Side-chain changes in a minibinder against an ASCH domain-containing protein

Target, an ASCH domain-containing protein from Candidatus Thermoplasmatota: MRLDFSREFVDLILRGRKRSTLRLGPKPLFPGLVVELTTGGRRFGRALVREVRFLLWSEVTEEIARMDGFGSRAELEEALERIYGRRPRNGDFFTLIVFELL

Starting minibinder, 83 residues: DVKERLNQRRAQVKRIIKQLKEAKRRNGGGNDEARKKEFMAALKQLRKAVRALRKEAGLDDEEEEEEEEEDDDEEEAARRRRQ

Backbone model:
């Protein structure tokens, strides 16, 4: 199982600033999985999945955004727009994957 | 004890399955067929993980697949549509 990240997030993850990732749609992950962390197909680490939550965009908080490595929900929103090509809508469904770097 | 840890993890996966089914209902008023397929695929993978954890824990002779995957697509709308 692999989680791929934009290169810009690699340092945030390695420094412990980004401890989660928010993925569009339902992803079949669960606590206890060990996943490979990749960027551009290259592995840069491994992580233990600590928590998985299913959230509507409207349920994503400032606290979640900070755990995800952003200074605010607005910054997270901008990153999601860049990643997915449009702004998230309140009814968009996300999987929040909280992980611990190994 | 390894067996106990596997049982705890299986229980966690079952909780994730319940959360996903509930999330599907919150999103189930949607018209997006691609989204529905994604929910079903995720549920199938999680149920597969439950079966694998049962087997690792030595429970392979006990069959408890409660809420078969059909639960999800035939239950909610039609009160099991098949009526």

The site is largely nonpolar. The target presents P26, P28, F30 and P31 on a loop, F54 and F93 on strands, and the acidic E59 on a helix. In the starting design, the binder's first helix runs from the target's F30 and P31 past F54 and F93 to E59, while its second lies mainly along the proline-rich loop. Every structure described here, like every gain, loss or tie, is a computational estimate rather than a measurement. Each mutant is made from the best design so far, and all changes are to the binder.

The V13K mutant is predicted to bind far less tightly than the starting design. V13, in the first helix, rests against the ring of target F30, and with lysine there the binder has no reliable placement on the target. A long, charged side chain is probably hard to accommodate against this aromatic surface. Valine stays.

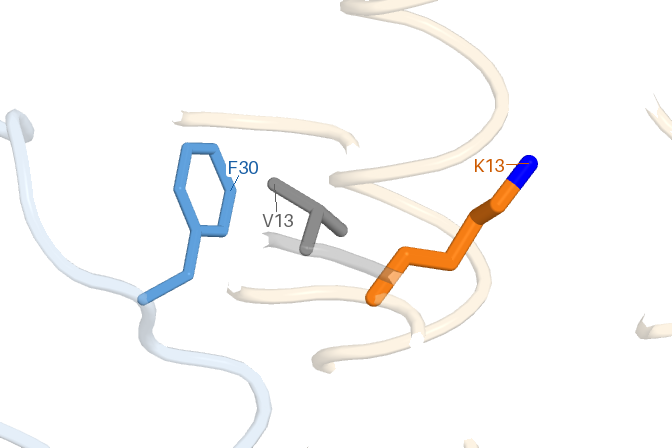
V13K beside target F30, with the mutant laid onto the earlier design's pose, the old side chain in gray, the new one in orange and the target residue in blue. Only one of the repeated predictions is pictured each time, with dashes for its possible hydrogen bonds; the discussion ignores those that don't recur across predictions.

The computed binding outcome for I16P is a large loss. I16 spans the target's F30, P31 and F54, linking the loop and strand parts of the site, whereas the mutant's position on the target is uncertain. Proline lacks the backbone NH that a helix needs for hydrogen bonding, so it may distort the first helix as well as remove nonpolar bulk.

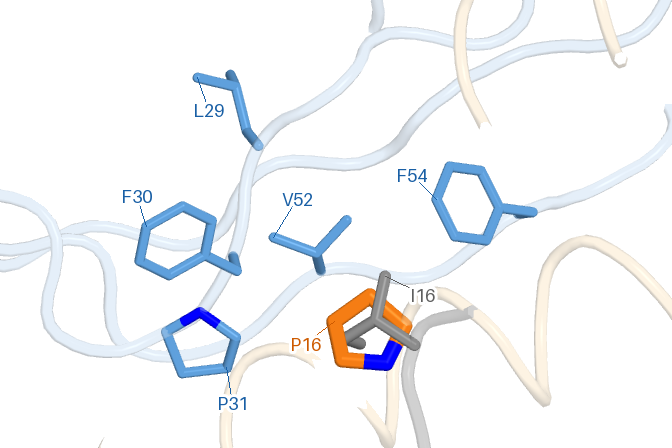
I16P with target residues L29, F30, P31, V52 and F54.

As for Q19F, the binder is expected to hold the target much more loosely. Q19, in the first helix, lies against target F54. Phenylalanine could in principle pair with that ring, but no well-defined complex emerges, perhaps because a rigid ring cannot fit where flexible glutamine does.

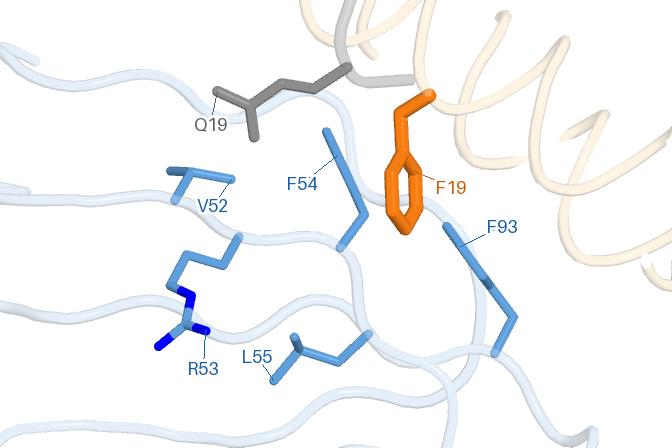
Q19F overlaid on the earlier pose, near target V52, F54 and F93.

After A49I, the binder shows about the same predicted affinity as the best design so far. Alanine and isoleucine both contact target F30 from the second helix, and elsewhere binder R35 gains a hydrogen bond to the backbone of target G91. There seems to be room for a larger nonpolar group but no clear reward, and the change is not kept.

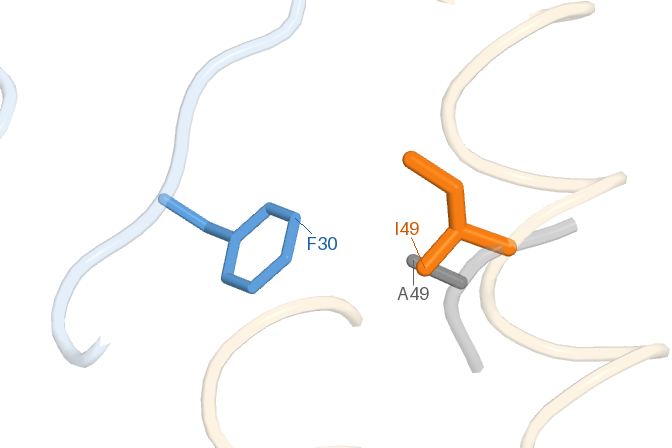
A49I beside target F30.

The R26L mutant is modelled as binding less tightly than the best design so far. R26, near the end of the first helix, forms a salt bridge with target E59. Leucine makes no lasting contact with the target, and binder Q19 also comes away from target F54. Either loss could contribute, so the cost cannot be assigned to charge alone.

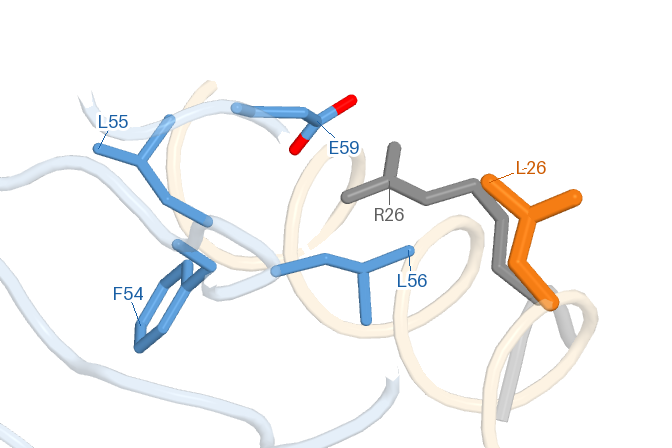
R26L with target F54, L55, L56 and E59.

For R26Y, the predicted result is a large loss of binding. Tyrosine cannot reproduce the salt bridge to target E59, and the binder can no longer be placed with confidence. Since leucine also gives up the charge and costs less, the broad, stiff ring probably brings a problem of its own.

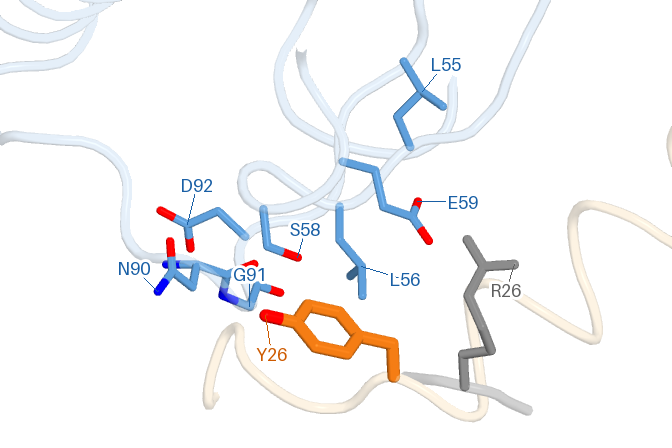
R26Y overlaid on the earlier pose, near target L56, E59, G91 and D92.

With Q45V, the binder is expected to bind much like the best design so far. Glutamine and valine both lean on target P28 from the second helix, which suggests that either offers enough carbon surface for the proline ring. Glutamine is retained.

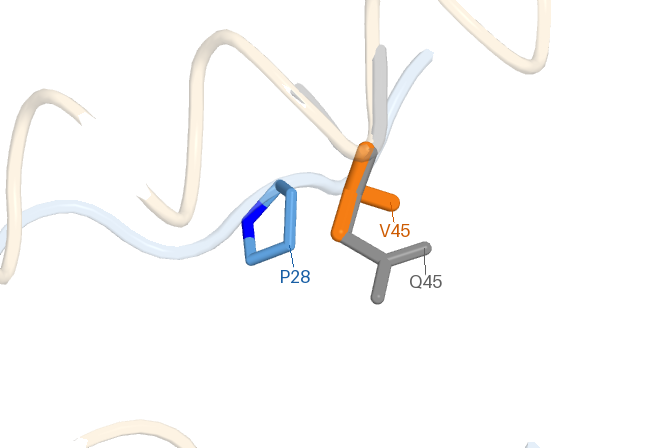
Q45V beside target P28.

After Q19V, computed affinity falls steeply. The contact between glutamine and target F54 gives way to an uncertain binding arrangement. Valine is shorter, branches next to the backbone and is less at home in a helix. Taken with Q19F, this suggests that simply making the position nonpolar does not suit it.

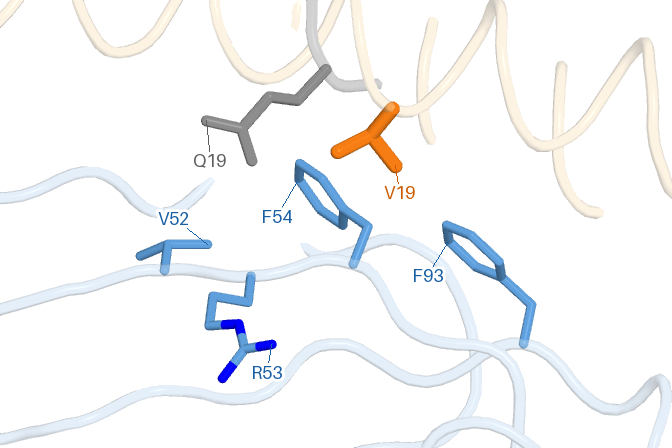
Q19V overlaid on the earlier pose, with target V52, R53, F54 and F93.

The L46Q mutant is predicted to bind far more weakly than the best design so far. L46, in the second helix, sits against target P28, and the mutant has no dependable position on the site. The two side chains are similar in size, so the likely trouble is a polar amide in a nonpolar setting, where a proline ring offers it no hydrogen bond.

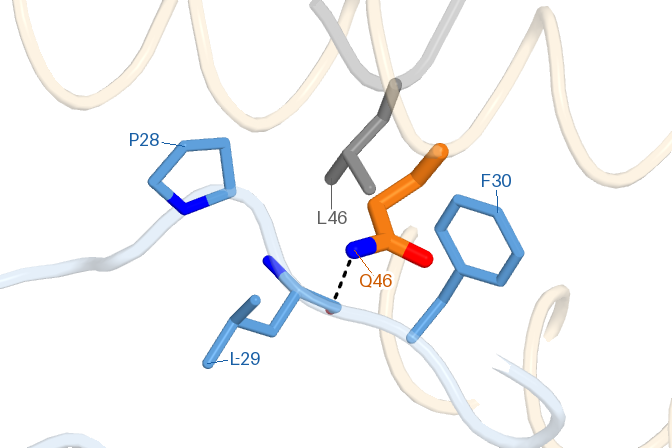
L46Q with target P28, L29 and F30.

The computed binding outcome for Q12N is a gain. Q12, in the first helix, only grazes target P31, while asparagine settles against it. The change keeps the amide and removes one methylene, and the shorter, less mobile side chain may fit the loop more closely. Q12N is carried forward, and this mutant becomes the best design so far.

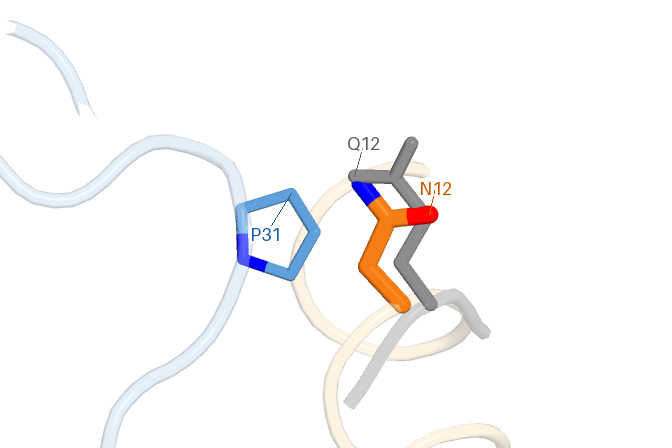
Q12N beside target P31.

As for I16L, the modelled binding is much looser than that of the Q12N design. Leucine keeps the contacts with target F30 and F54 but trades P31 for V52. Binder Q19 also loses target F54, and binder A42 loses the contact it has with target P28 in the Q12N design. Leucine and isoleucine are isomers, so shape appears to matter here, with a moved branch enough to disturb the seating of both helices.

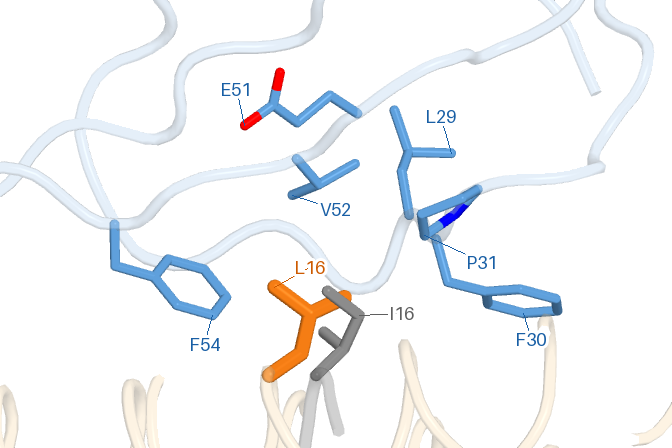
I16L with target F30, P31, V52 and F54.

After R9H, the binder loses predicted affinity relative to the best design so far. R9, in the first helix, contacts target F30 in the starting design but only skims G32 in the Q12N design. Histidine brushes target P31 and G32. Such faint contacts do not explain the loss, and arginine stays.

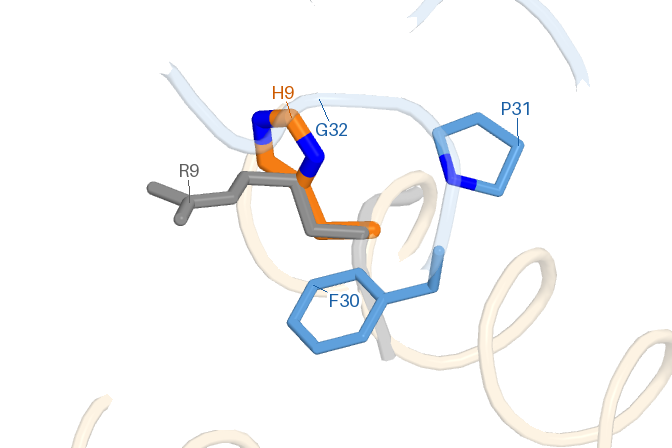
R9H with target F30, P31 and G32.

The Q19W mutant is expected to bind far less tightly than the best design so far. Where glutamine lies against target F54, tryptophan leaves the binder without a convincing placement. Two aromatic residues and the small valine all fare badly here, so bulk cannot be the whole reason. Glutamine's polarity, its slender and flexible shape, or both may be what counts.

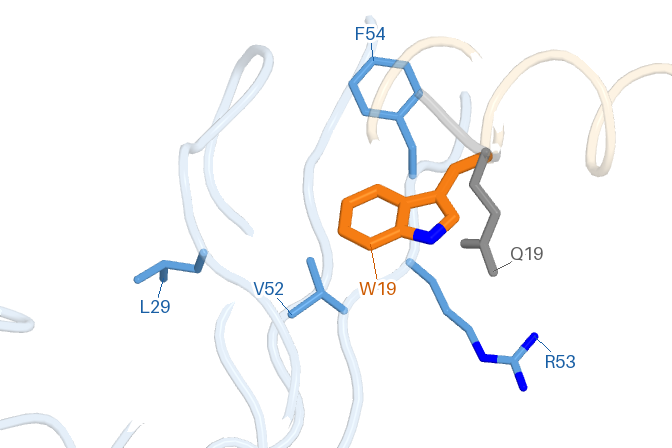
Q19W with target L29, V52, R53 and F54.

For L20I, the computed result is a large loss of binding. Both residues contact target F54 from the first helix, and the differences appear elsewhere. Binder R35 gains a salt bridge with target D92, while binder A42 and A49 lose target P28 and F30, respectively. Branching next to the backbone may shift the second helix relative to the target loop, at a cost the new salt bridge does not repay.

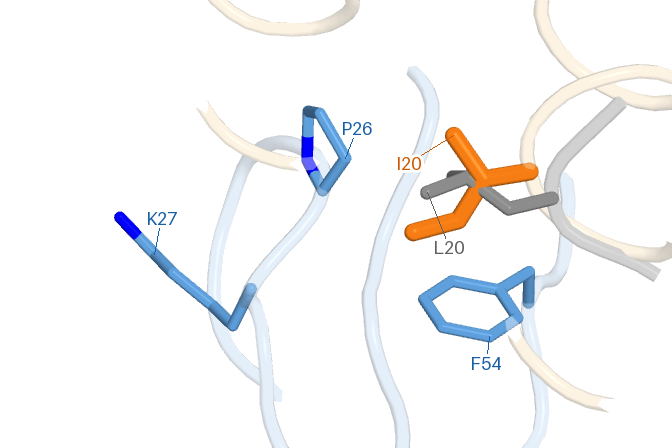
L20I with target P26, K27 and F54.

With A23N, the binder is predicted to hold on much more loosely. In the best design so far, the methyl group of A23 nestles against target F54 and F93 from the first helix. With asparagine there is no trustworthy bound structure, probably because a larger, polar group fits poorly against those rings.

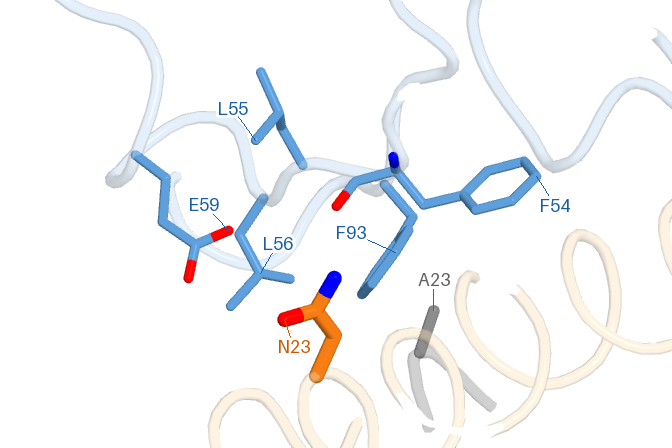
A23N overlaid on the earlier pose, with target F54, L56, E59 and F93.

After V13A, the binder gains computed affinity over the best design so far. Alanine still contacts target F30. Binder R9 and N12 now form hydrogen bonds to the backbone of target G32 and P31, respectively, and binder L53 reaches F30, although binder A42 loses target P28. A smaller side chain plausibly lets the helices draw closer to the loop, which also fits the poor result with lysine. V13A is carried forward alongside Q12N.

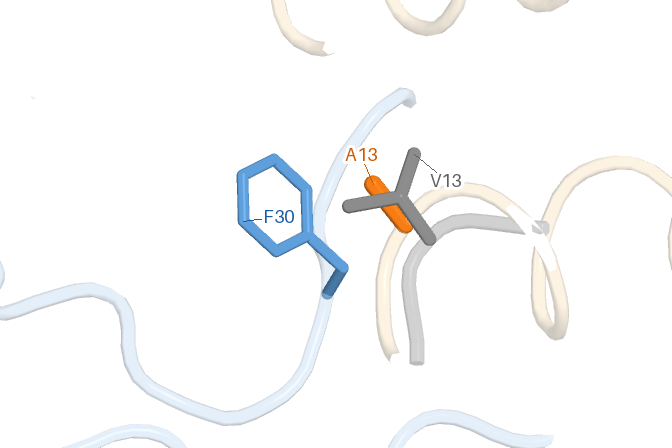
V13A beside target F30.

The G30D mutant is modelled as binding about as tightly as the best design so far. Binder position 30 lies in the loop between the helices, and neither glycine nor aspartate makes a persistent contact with the target. The added charge apparently has little to act on, and glycine is retained.

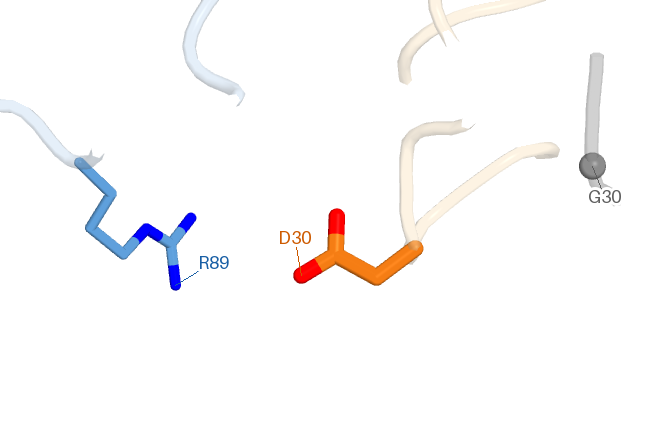
G30D and target R89, with the old binder laid onto the new pose.

The predicted binding outcome for L20Y is a large loss. In the best design so far, L20 contacts target F54 and F93. Tyrosine keeps F54 but meets P26 in place of F93. Its long ring and hydroxyl may not fit the space leucine fills, and together with L20I this points to a need for a particular nonpolar shape.

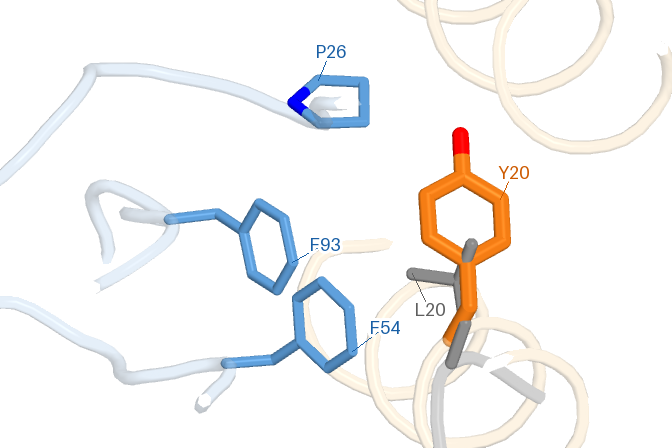
L20Y with target P26, F54 and F93.

As for R26M, the binder is expected to bind about as well as the best design so far. Here R26 has both the salt bridge to target E59 and a hydrogen bond to the backbone of target F54. Methionine holds no stable target contact, though binder L20 picks up target P26. The salt bridge thus seems dispensable in this design. A flexible, unbranched chain may replace arginine better than leucine or tyrosine does, but those changes were made before Q12N and V13A, so the comparison is imperfect. Arginine stays.

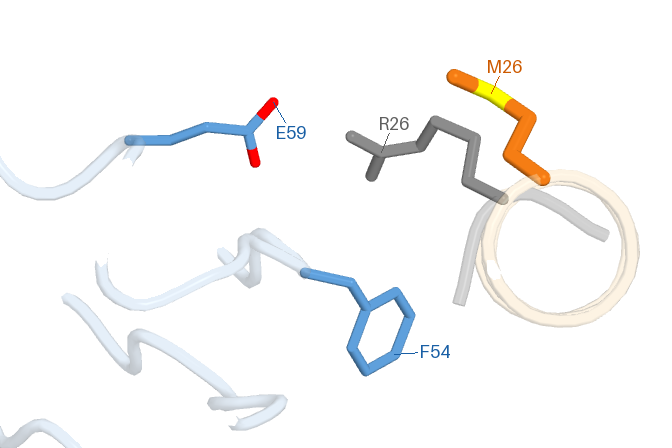
R26M with target F54 and E59.

The best design overall carries Q12N and V13A. It is predicted to bind far better than the starting design, and its interface is modelled with confidence.

Final sequence: DVKERLNQRRANAKRIIKQLKEAKRRNGGGNDEARKKEFMAALKQLRKAVRALRKEAGLDDEEEEEEEEEDDDEEEAARRRRQ

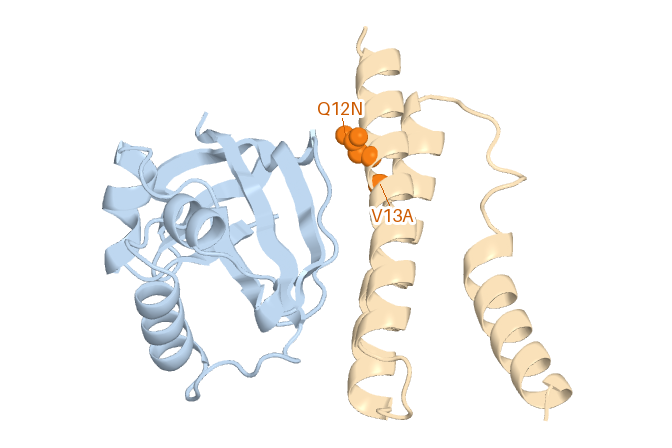
The whole final complex, with the target in pale blue, the binder in pale orange and the side chains changed by Q12N and V13A as orange spheres.

Against this target, the predictions favor a closely fitted nonpolar face over the phenylalanines and prolines. On the binder's first helix, that means isoleucine at 16 across target F30, P31, V52 and F54, leucine at 20 and alanine at 23 against F54 and F93, and a small alanine at 13 against F30. On the second helix, they favor leucine over glutamine at 46, against target P28. Binder E38, F39 and A42 cover target P26, and binder A49 and L53 meet target F30. Of these, only position 49 is varied, and it tolerates isoleucine much as position 45 tolerates valine.

Around that face, the predictions favor arginine at binder position 9 and asparagine at 12, which hydrogen bond to the backbone of the target loop, and glutamine at 19 beside target F54. Position 26 appears to suit a long, flexible side chain, with or without a salt bridge to target E59. The changes to avoid are lysine at 13, proline at 16, polar amides at 23 or 46, aromatic rings at 19, 20 or 26, and valine at 19, with smaller predicted penalties for histidine at 9 and leucine at 26. Even exchanging leucine and isoleucine at 16 or 20 is strongly disfavored, so the shape of a side chain seems to matter there as much as its nonpolar character.